Designing a minibinder against a thioesterase family protein

Let's begin with a phenylalanine. It sits on a strand of our target, a thioesterase family protein from Saccharicrinis aurantiacus, and that strand and a neighbouring helix make up most of the site we are looking at. Our binder is an 80-residue miniprotein. Every structure here is computer-generated, and every effect on binding is predicted from those structures, not measured.

Here is the target: MKNSLKQGMSLSFKKMITDNLIASNQNLGDNLYATTPSLLLLMEQTCNILLNKHLPKEHTTITAEINIKHTKPIYIEETVTTSVHLKYIDDEKLFFDFVLLDDENDVIAIGAHERIIVNKNNLIAEPKAPKV

And here is the starting binder: KRSVYLELGENIFISIEDENEDNDDYNKELEKELKKIFGKDVKLEGSDGFNLTPYMSDDDDELQKLIEKIAAEALEVINQ

Predicted complex (target, then binder):
């Protein structure tokens, strides 16, 4: 298997937060802050866009680790720029750094993310550990 | 460092950006690649990049494919 991924690849993706994965008991009152799952969705989508067409057709990635620190709240329907950077590649392991910025370029979240390259056939043919 | 900037909102916009703000050669190369995909009407708007809003789809799956395709082209240009 060959891929065309290179260390140092980076992508910034700007979009409005339109889908807020809110657990109902996290946003009491009128405050509609974007939740951690919604920001992680943007980060993972940005990594997916960067990785697309750089893997063989039968391969994809799965998430192995996410580390995130929130530094500033942001509301749903506000615009976020997600910047991801493929810091290094270790065989099937991909290590990203990421930052999320608001429209004033203030950091709202920052962290690190690990992906593992897997063959899609192994995902179908092998049982996964049970979910909770 | 050079990076791809992709925006999706009411508009779809892509550019290659450089810390030193001297990215004209990379965006000219990106222009050539985008014209292969979308035709001769695609052109660089000043030195800022490309407004690809006319090619947006209302179908979420097709829109996702579009942004992935244009991002891949721009990444290839800067990672030669």
């Amino acid at each position: 298997m060959k891929n065309s991924l290179k260390q140092g690849m980076s992508l910034s993706f700007k979009k409005m937060i339109t889908d807020n994965l809110i657990a109902s008991n996290q946003n009491l009152g009128d405050n509609l802050y974007a939740t951690t799952p919604s920001l992680l969705l943007l980060m993972e989508q940005t990594c997916n866009i960067l990785l697309n067409k750089h893997l063989p057709k039968e391969h994809t990635t799965i998430t192995a680790e996410i580390n995130i620190k929130h530094t500033k709240p942001i509301y749903i329907e506000e615009t976020v720029t997600t910047s991801v950077h493929l810091k290094y590649i270790d065989d099937e392991k991909l290590f990203f750094d990421f930052v999320l910025l608001d429209d004033e370029n203030d950091v709202i979240a920052i962290g690190a993310h690990e992906r593992i390259i897997v063959n899609k056939n192994n995902l179908i043919a092998e049982p996964k550990a049970p979910k909770v | 460092k050079r990076s791809v900037y992709l925006e999706l909102g009411e508009n779809i916009f892509i550019s290659i950006e450089d810390e030193n703000e001297d990215n004209d050669d990379y965006n000219k190369e990106l222009e050539k690649e985008l014209k292969k995909i979308f035709g001769k009407d695609v052109k660089l708007e000043g030195s800022d990049g490309f407004n690809l809003t006319p090619y947006m789809s209302d179908d979420d799956d097709e829109l996702q494919k579009l942004i992935e395709k244009i991002a891949a082209e721009a990444l290839e240009v800067i990672n030669q």

The binder's first strand, from Val4 to Leu8, pairs with the target strand through backbone hydrogen bonds, placing two leucines against our phenylalanine, Phe13. The binder's second helix lies against target Ile49, Leu50 and their neighbours. Each round modifies the best design so far, which we call the parent sequence.

Round 1. We try L8Y and N79H. In the binder's first strand, Leu8 touches target Phe13 and shares a backbone hydrogen bond with Lys14, while Asn79, late in its second helix, meets target Lys6. Basically, the pair pushes predicted binding far downward. Tyr8 keeps the leucine's contacts, and His79 shifts toward target Met9 while keeping its backbone bond to Lys6. But binder Ile67 loses target Phe13, so the larger tyrosine may be crowding that patch.

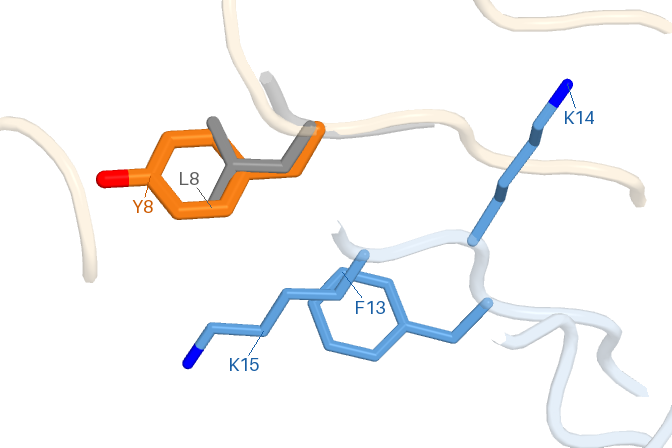
L8Y beside target Phe13, Lys14 and Lys15, with the old side chain gray, the new one orange and the target's residues blue. The close-ups each come from a single predicted structure, whose polar contacts are dashed; a bond that most other predictions lack is treated as absent in the text.

Round 2. Next come T53V and I67M. Binder Thr53 sits in a loop with no lasting target contact, and Ile67, in the second helix, touches target Phe13 and Ile49. Status of this pair: predicted affinity greatly diminished versus the parent sequence. The variant cannot be placed reliably on the target, so we have no contacts to explain why.

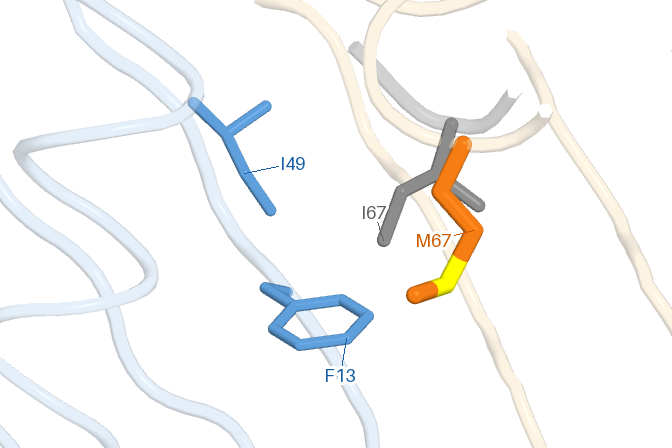
I67M with target Phe13 and Ile49.

Round 3. Now take E68I and Q80D. The binder's helical Glu68 rests against target Ile49 and Asn52, while its terminal Gln80 has no regular partner. With both applied, binding is predicted to be sharply reduced. No trustworthy arrangement emerges. A branched, greasy isoleucine may suit this partly polar spot poorly, but we cannot separate the two substitutions.

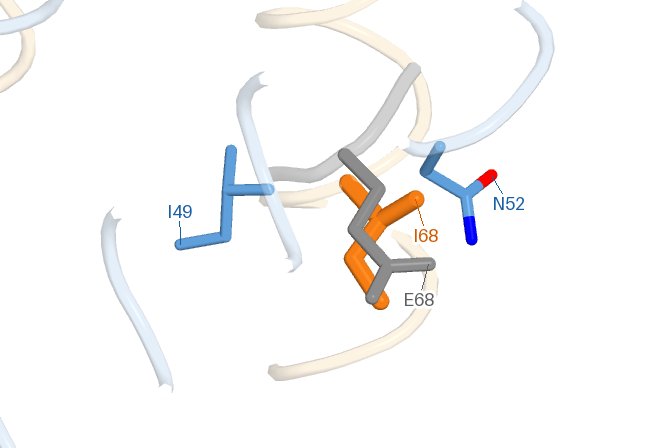
E68I with target Ile49 and Asn52.

Round 4. Here we make R2K and L6E. The binder's loop residue Arg2 grazes target Ser10. Its Leu6, in the first strand, lies against target Phe13 and makes backbone bonds to Ser12 and Lys14. The modelled complex is likely far looser than with the parent sequence, and its geometry is uncertain. Arginine to lysine is a mild exchange, so the likelier cost is putting a charge against a hydrophobic ring.

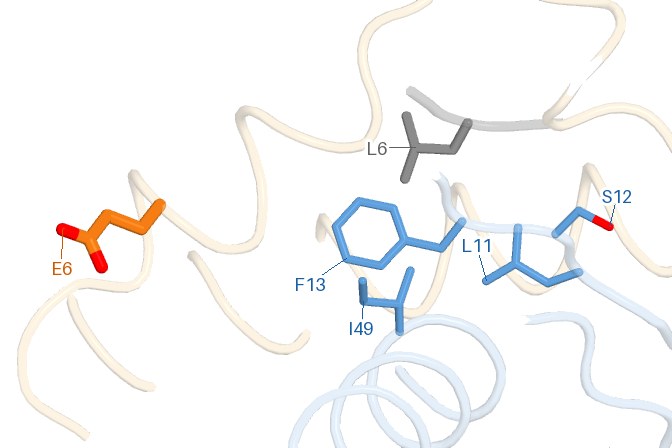
L6E, overlaid on the parent's pose, with target Leu11, Ser12, Phe13 and Ile49.

Round 5. We move to the end of the second helix for L75F and N79R. Binder Leu75 sits among target Met9, Leu50 and His54, and Asn79 meets target Lys6. The binder bearing both is predicted to stick better than the parent sequence, and we carry them forward. Phe75 touches target Met9, Ser10, Leu11 and Leu50, Arg79 lies along target Ser4 and Lys6, and binder Val4 gains a backbone bond to target Ser10. The ring plausibly fills the space between target strand and helix more fully, though either substitution could be responsible.

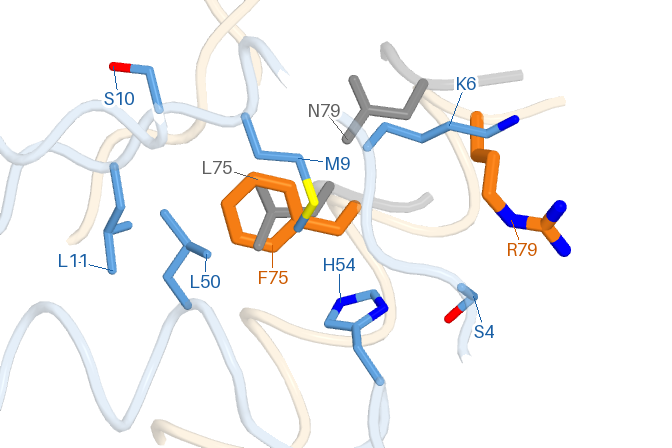
L75F and N79R with target Ser4, Lys6, Met9, Ser10, Leu11, Leu50 and His54.

Round 6. We try I67M alone, where the binder's isoleucine touches target Phe13 and Ile49. Basically, it pushes computed binding downward. Met67 keeps target Ile49 but misses Phe13, and binder Arg79 now sits close to the similarly charged target Lys6. Either the lost hydrophobic contact or that repulsion could account for the drop in this background.

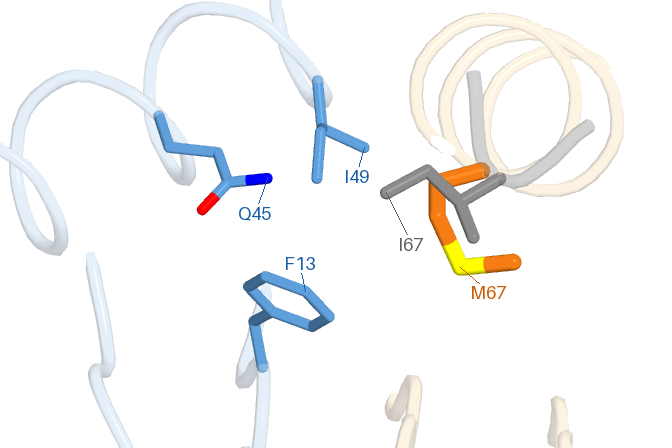
I67M with target Phe13, Gln45 and Ile49.

Round 7. Consider L8D and E68L. Binder Leu8 leans on target Phe13, and Glu68 on target Ile49 and Asn52. Status of the pair: expected affinity far below the parent sequence. Asp8 keeps the old contacts and adds a salt bridge to target Lys15, and Leu68 adds a backbone hydrogen bond to target Asn52. However, binder Gln64 loses its hydrogen bond to target Gln45, and binder Ala72 leaves target Lys53. Perhaps the new bonds cannot repay those losses and the cost of stripping water from a carboxylate.

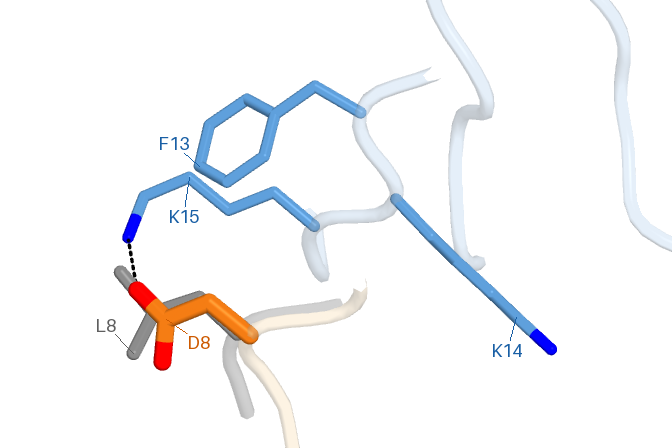
L8D with target Phe13, Lys14 and Lys15.

Round 8. Now we make D61K and R79Q, both in the second helix. Binder Asp61 has no consistent target contact, and Arg79 touches target Ser4 and Lys6. With these applied, predicted binding is about maintained, and the parent sequence stays. Lys61 finds no partner either, while Gln79 stays against target Lys6 and hydrogen-bonds to the backbone of Ser4. That suggests binder position 79 can do without a positive charge.

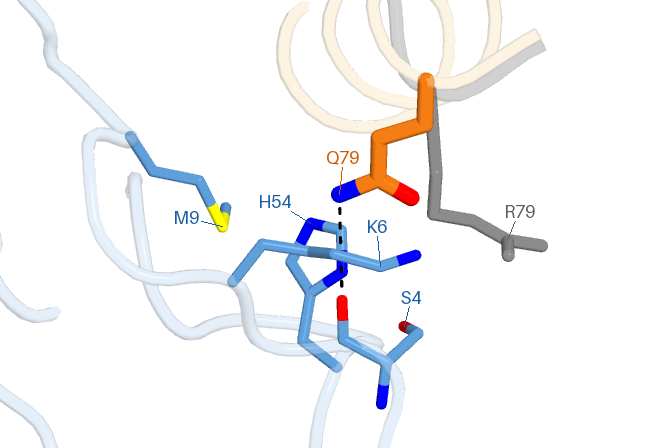
R79Q with target Ser4, Lys6, Met9 and His54.

Round 9. Next are I12L, in the binder's second strand, and K69E, in its second helix. Neither old residue holds a contact with the target. The modelled complex is likely tighter than with the parent sequence, so both go forward. Leu12 remains off the interface, and Glu69 just brushes target Lys53. Binder Glu68 now reaches that lysine and hydrogen-bonds to target Asn52, and binder Phe75 gains target His54. Turning a positive charge negative near a lysine may help the helix settle, though Leu12 could act through the binder's own fold.

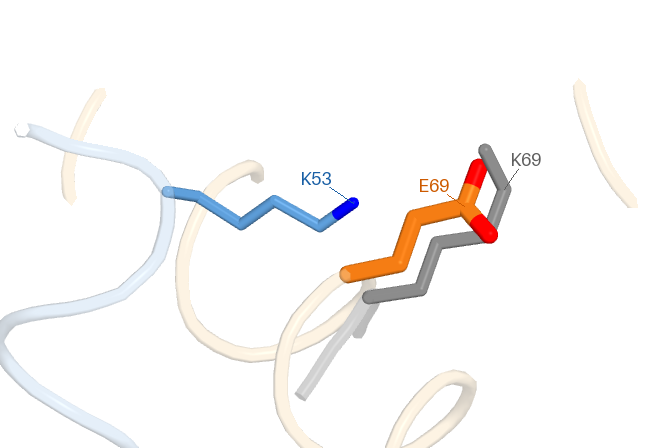
K69E with target Lys53.

Round 10. We return to I67M, in a parent whose Ile67 now touches only target Ile49. The binder bearing it is expected to stick better than the parent sequence, and we keep it. Met67 reaches both target Phe13 and Ile49. Notice that the same substitution lost the ring in round 6. What seems to matter is bridging those two residues, and which side chain manages that depends on the rest of the binder.

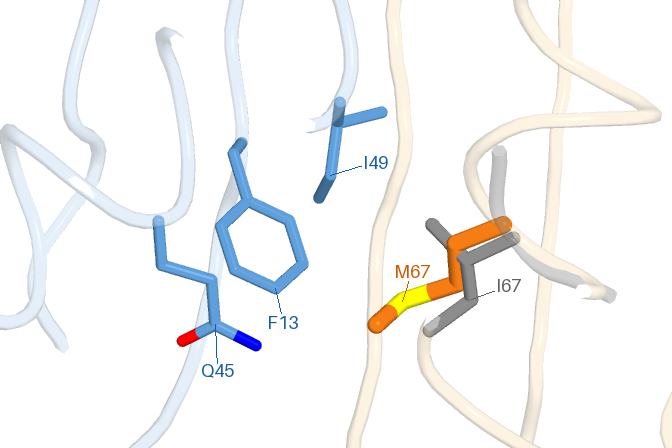
I67M with target Phe13, Gln45 and Ile49.

Round 11. We try V4N and A72L. On the binder's strand, Val4 touches target Leu11 and makes backbone bonds to Ser10 and Ser12. On its helix, Ala72 meets target Lys53. Basically, the pair pushes predicted binding steeply downward, leaving no dependable placement. Asparagine is more polar and a poorer strand former than valine, and leucine may be too bulky for the alanine's place.

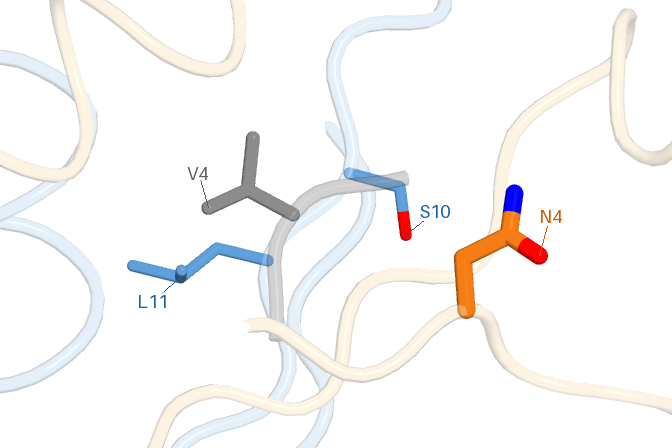
V4N, overlaid on the parent's pose, with target Ser10 and Leu11.

Round 12. Now take V4M and E68Q. Binder Val4 lies against target Leu11, and Glu68 touches target Ile49, Asn52 and Lys53. Status of these substitutions: computed affinity heavily diminished versus the parent sequence. Met4 keeps target Leu11 but loses the backbone bond to Ser10, and Gln68 loses target Ile49 and the hydrogen bond to Asn52. Binder Ser3 and Phe75 also leave target Ser10, which suggests that the strand pairing frays at this end.

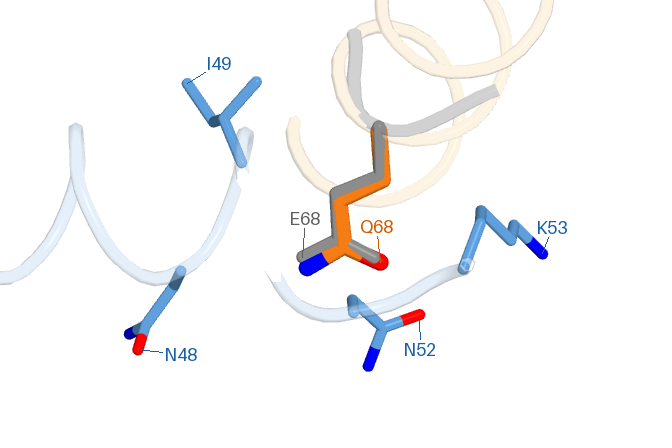
E68Q with target Asn48, Ile49, Asn52 and Lys53.

Round 13. Here are A71W and F75L, both in the second helix. Binder Ala71 grazes target Ile49, and Phe75 touches target Met9, Ser10, Leu50 and His54. With both applied, modelled binding is much reduced. Trp71 spreads across target Leu11, Ile49, Leu50 and His54, but Leu75 keeps only target Met9 and His54, and binder Ser3 and Val4 lose their hold on target Ser10. The new contacts appear to come at the expense of strand pairing.

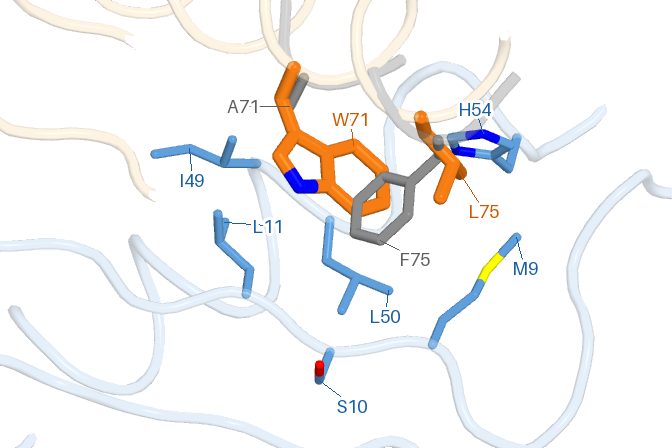
F75L and A71W with target Met9, Ser10, Leu11, Ile49, Leu50 and His54.

Round 14. We make L8M alone, where the binder's leucine touches target Phe13 and shares a backbone bond with Lys14. The predicted complex is likely little different from that of the parent sequence, which we retain. Met8 preserves both interactions and also reaches target Lys15. A flexible hydrophobic side chain of similar size seems an adequate stand-in.

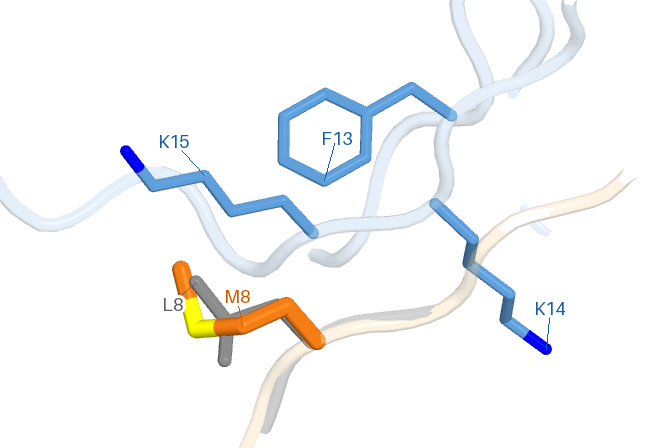
L8M with target Phe13, Lys14 and Lys15.

Round 15. Next come Y5D and F75N. The binder's strand residue Tyr5 lies along target Lys14, and Phe75 sits among target Met9, Ser10, Leu50 and His54. The binder bearing both is predicted to stick far worse than the parent sequence. Its position on the target is unresolved, but trading two aromatic rings for small polar groups probably removes much of the buried surface.

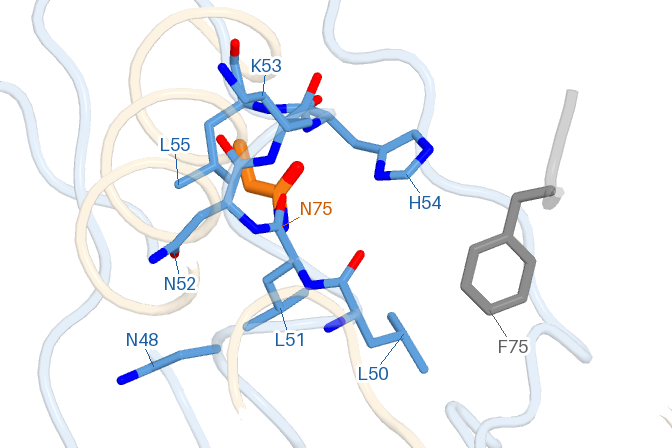
F75N, overlaid on the parent's pose, with target residues including Leu50, Lys53 and His54.

Round 16. Consider E7Y and E69L. Glu7, on the binder's strand, touches target Lys14, and Glu69, on its helix, skims target Lys53. Basically, the pair pushes expected binding a long way downward. We get no reliable structure to inspect. Each substitution removes a negative charge beside a target lysine, so lost attraction is a reasonable guess.

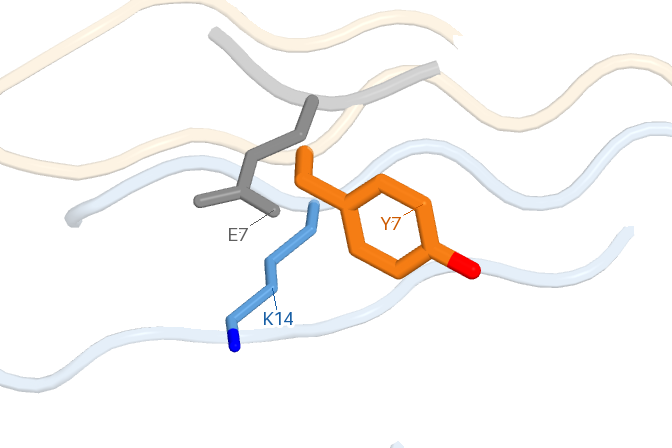
E7Y, overlaid on the parent's pose, with target Lys14.

Round 17. We try L6K alone. Binder Leu6 now touches target Phe13 and Ile49, alongside its backbone bonds to Ser12 and Lys14. With L6K applied, binding is predicted to be severely reduced, and no convincing arrangement is found. This time the loss belongs to a single substitution, probably because the hydrophobic patch cannot accommodate a buried charge.

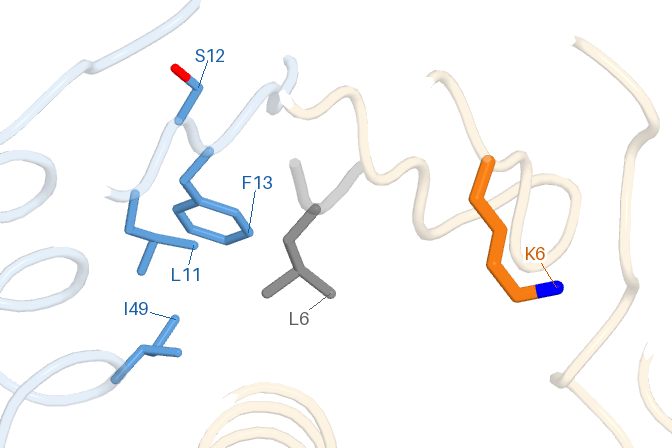
L6K, overlaid on the parent's pose, with target Leu11, Ser12, Phe13 and Ile49.

Round 18. Now take L6Y and L8K, replacing both binder leucines that rest on target Phe13. The computed complex is likely far looser than with the parent sequence, and its contacts cannot be trusted. Tyrosine may be too large for position 6, and lysine brings a charge next to the ring, but we cannot apportion the blame.

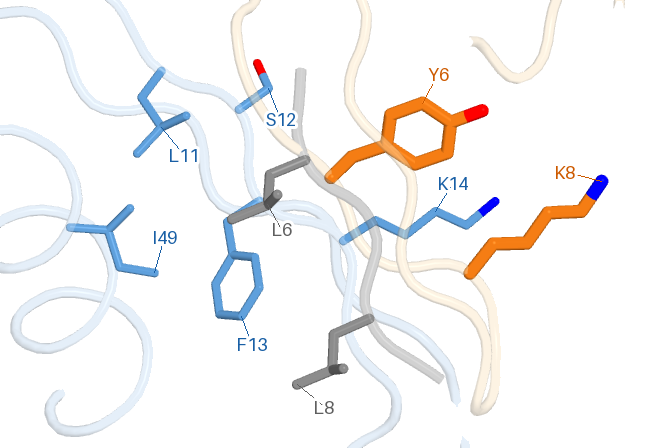
L6Y and L8K, overlaid on the parent's pose, with target Leu11, Ser12, Phe13, Lys14 and Ile49.

So our best design is the one from round 10. It carries I12L, I67M, K69E, L75F and N79R, its interface is modelled with confidence, and it is predicted to bind far better than the starting binder.

Here is its sequence: KRSVYLELGENLFISIEDENEDNDDYNKELEKELKKIFGKDVKLEGSDGFNLTPYMSDDDDELQKLMEEIAAEAFEVIRQ

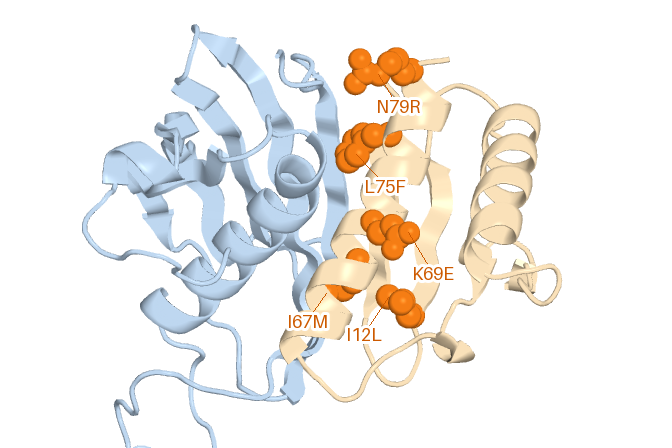
The whole final complex, with the target pale blue, the binder pale orange and the side chains that differ from the start as orange spheres.

What does this target want? The predictions favor a binder strand paired with target Ser10, Ser12 and Lys14, carrying valine at position 4, leucine at 6, and leucine or methionine at 8 to cover target Leu11 and Phe13. Binder Tyr5 and Glu7 accompany target Lys14.

On the binder's helix, they favor a hydrophobic residue at 67 that reaches both target Phe13 and Ile49, glutamates at 68 and 69 near target Asn52 and Lys53, small residues at 71 and 72, phenylalanine at 75, and a long polar side chain at 79. Most of these preferences come from paired substitutions, so hold them more loosely than those at 6, 8 and 67, where we have single changes.

And the predictions argue against charges at binder positions 6 and 8, against removing the acids beside the target's lysines, and against any substitution that adds contacts while loosening the paired strands.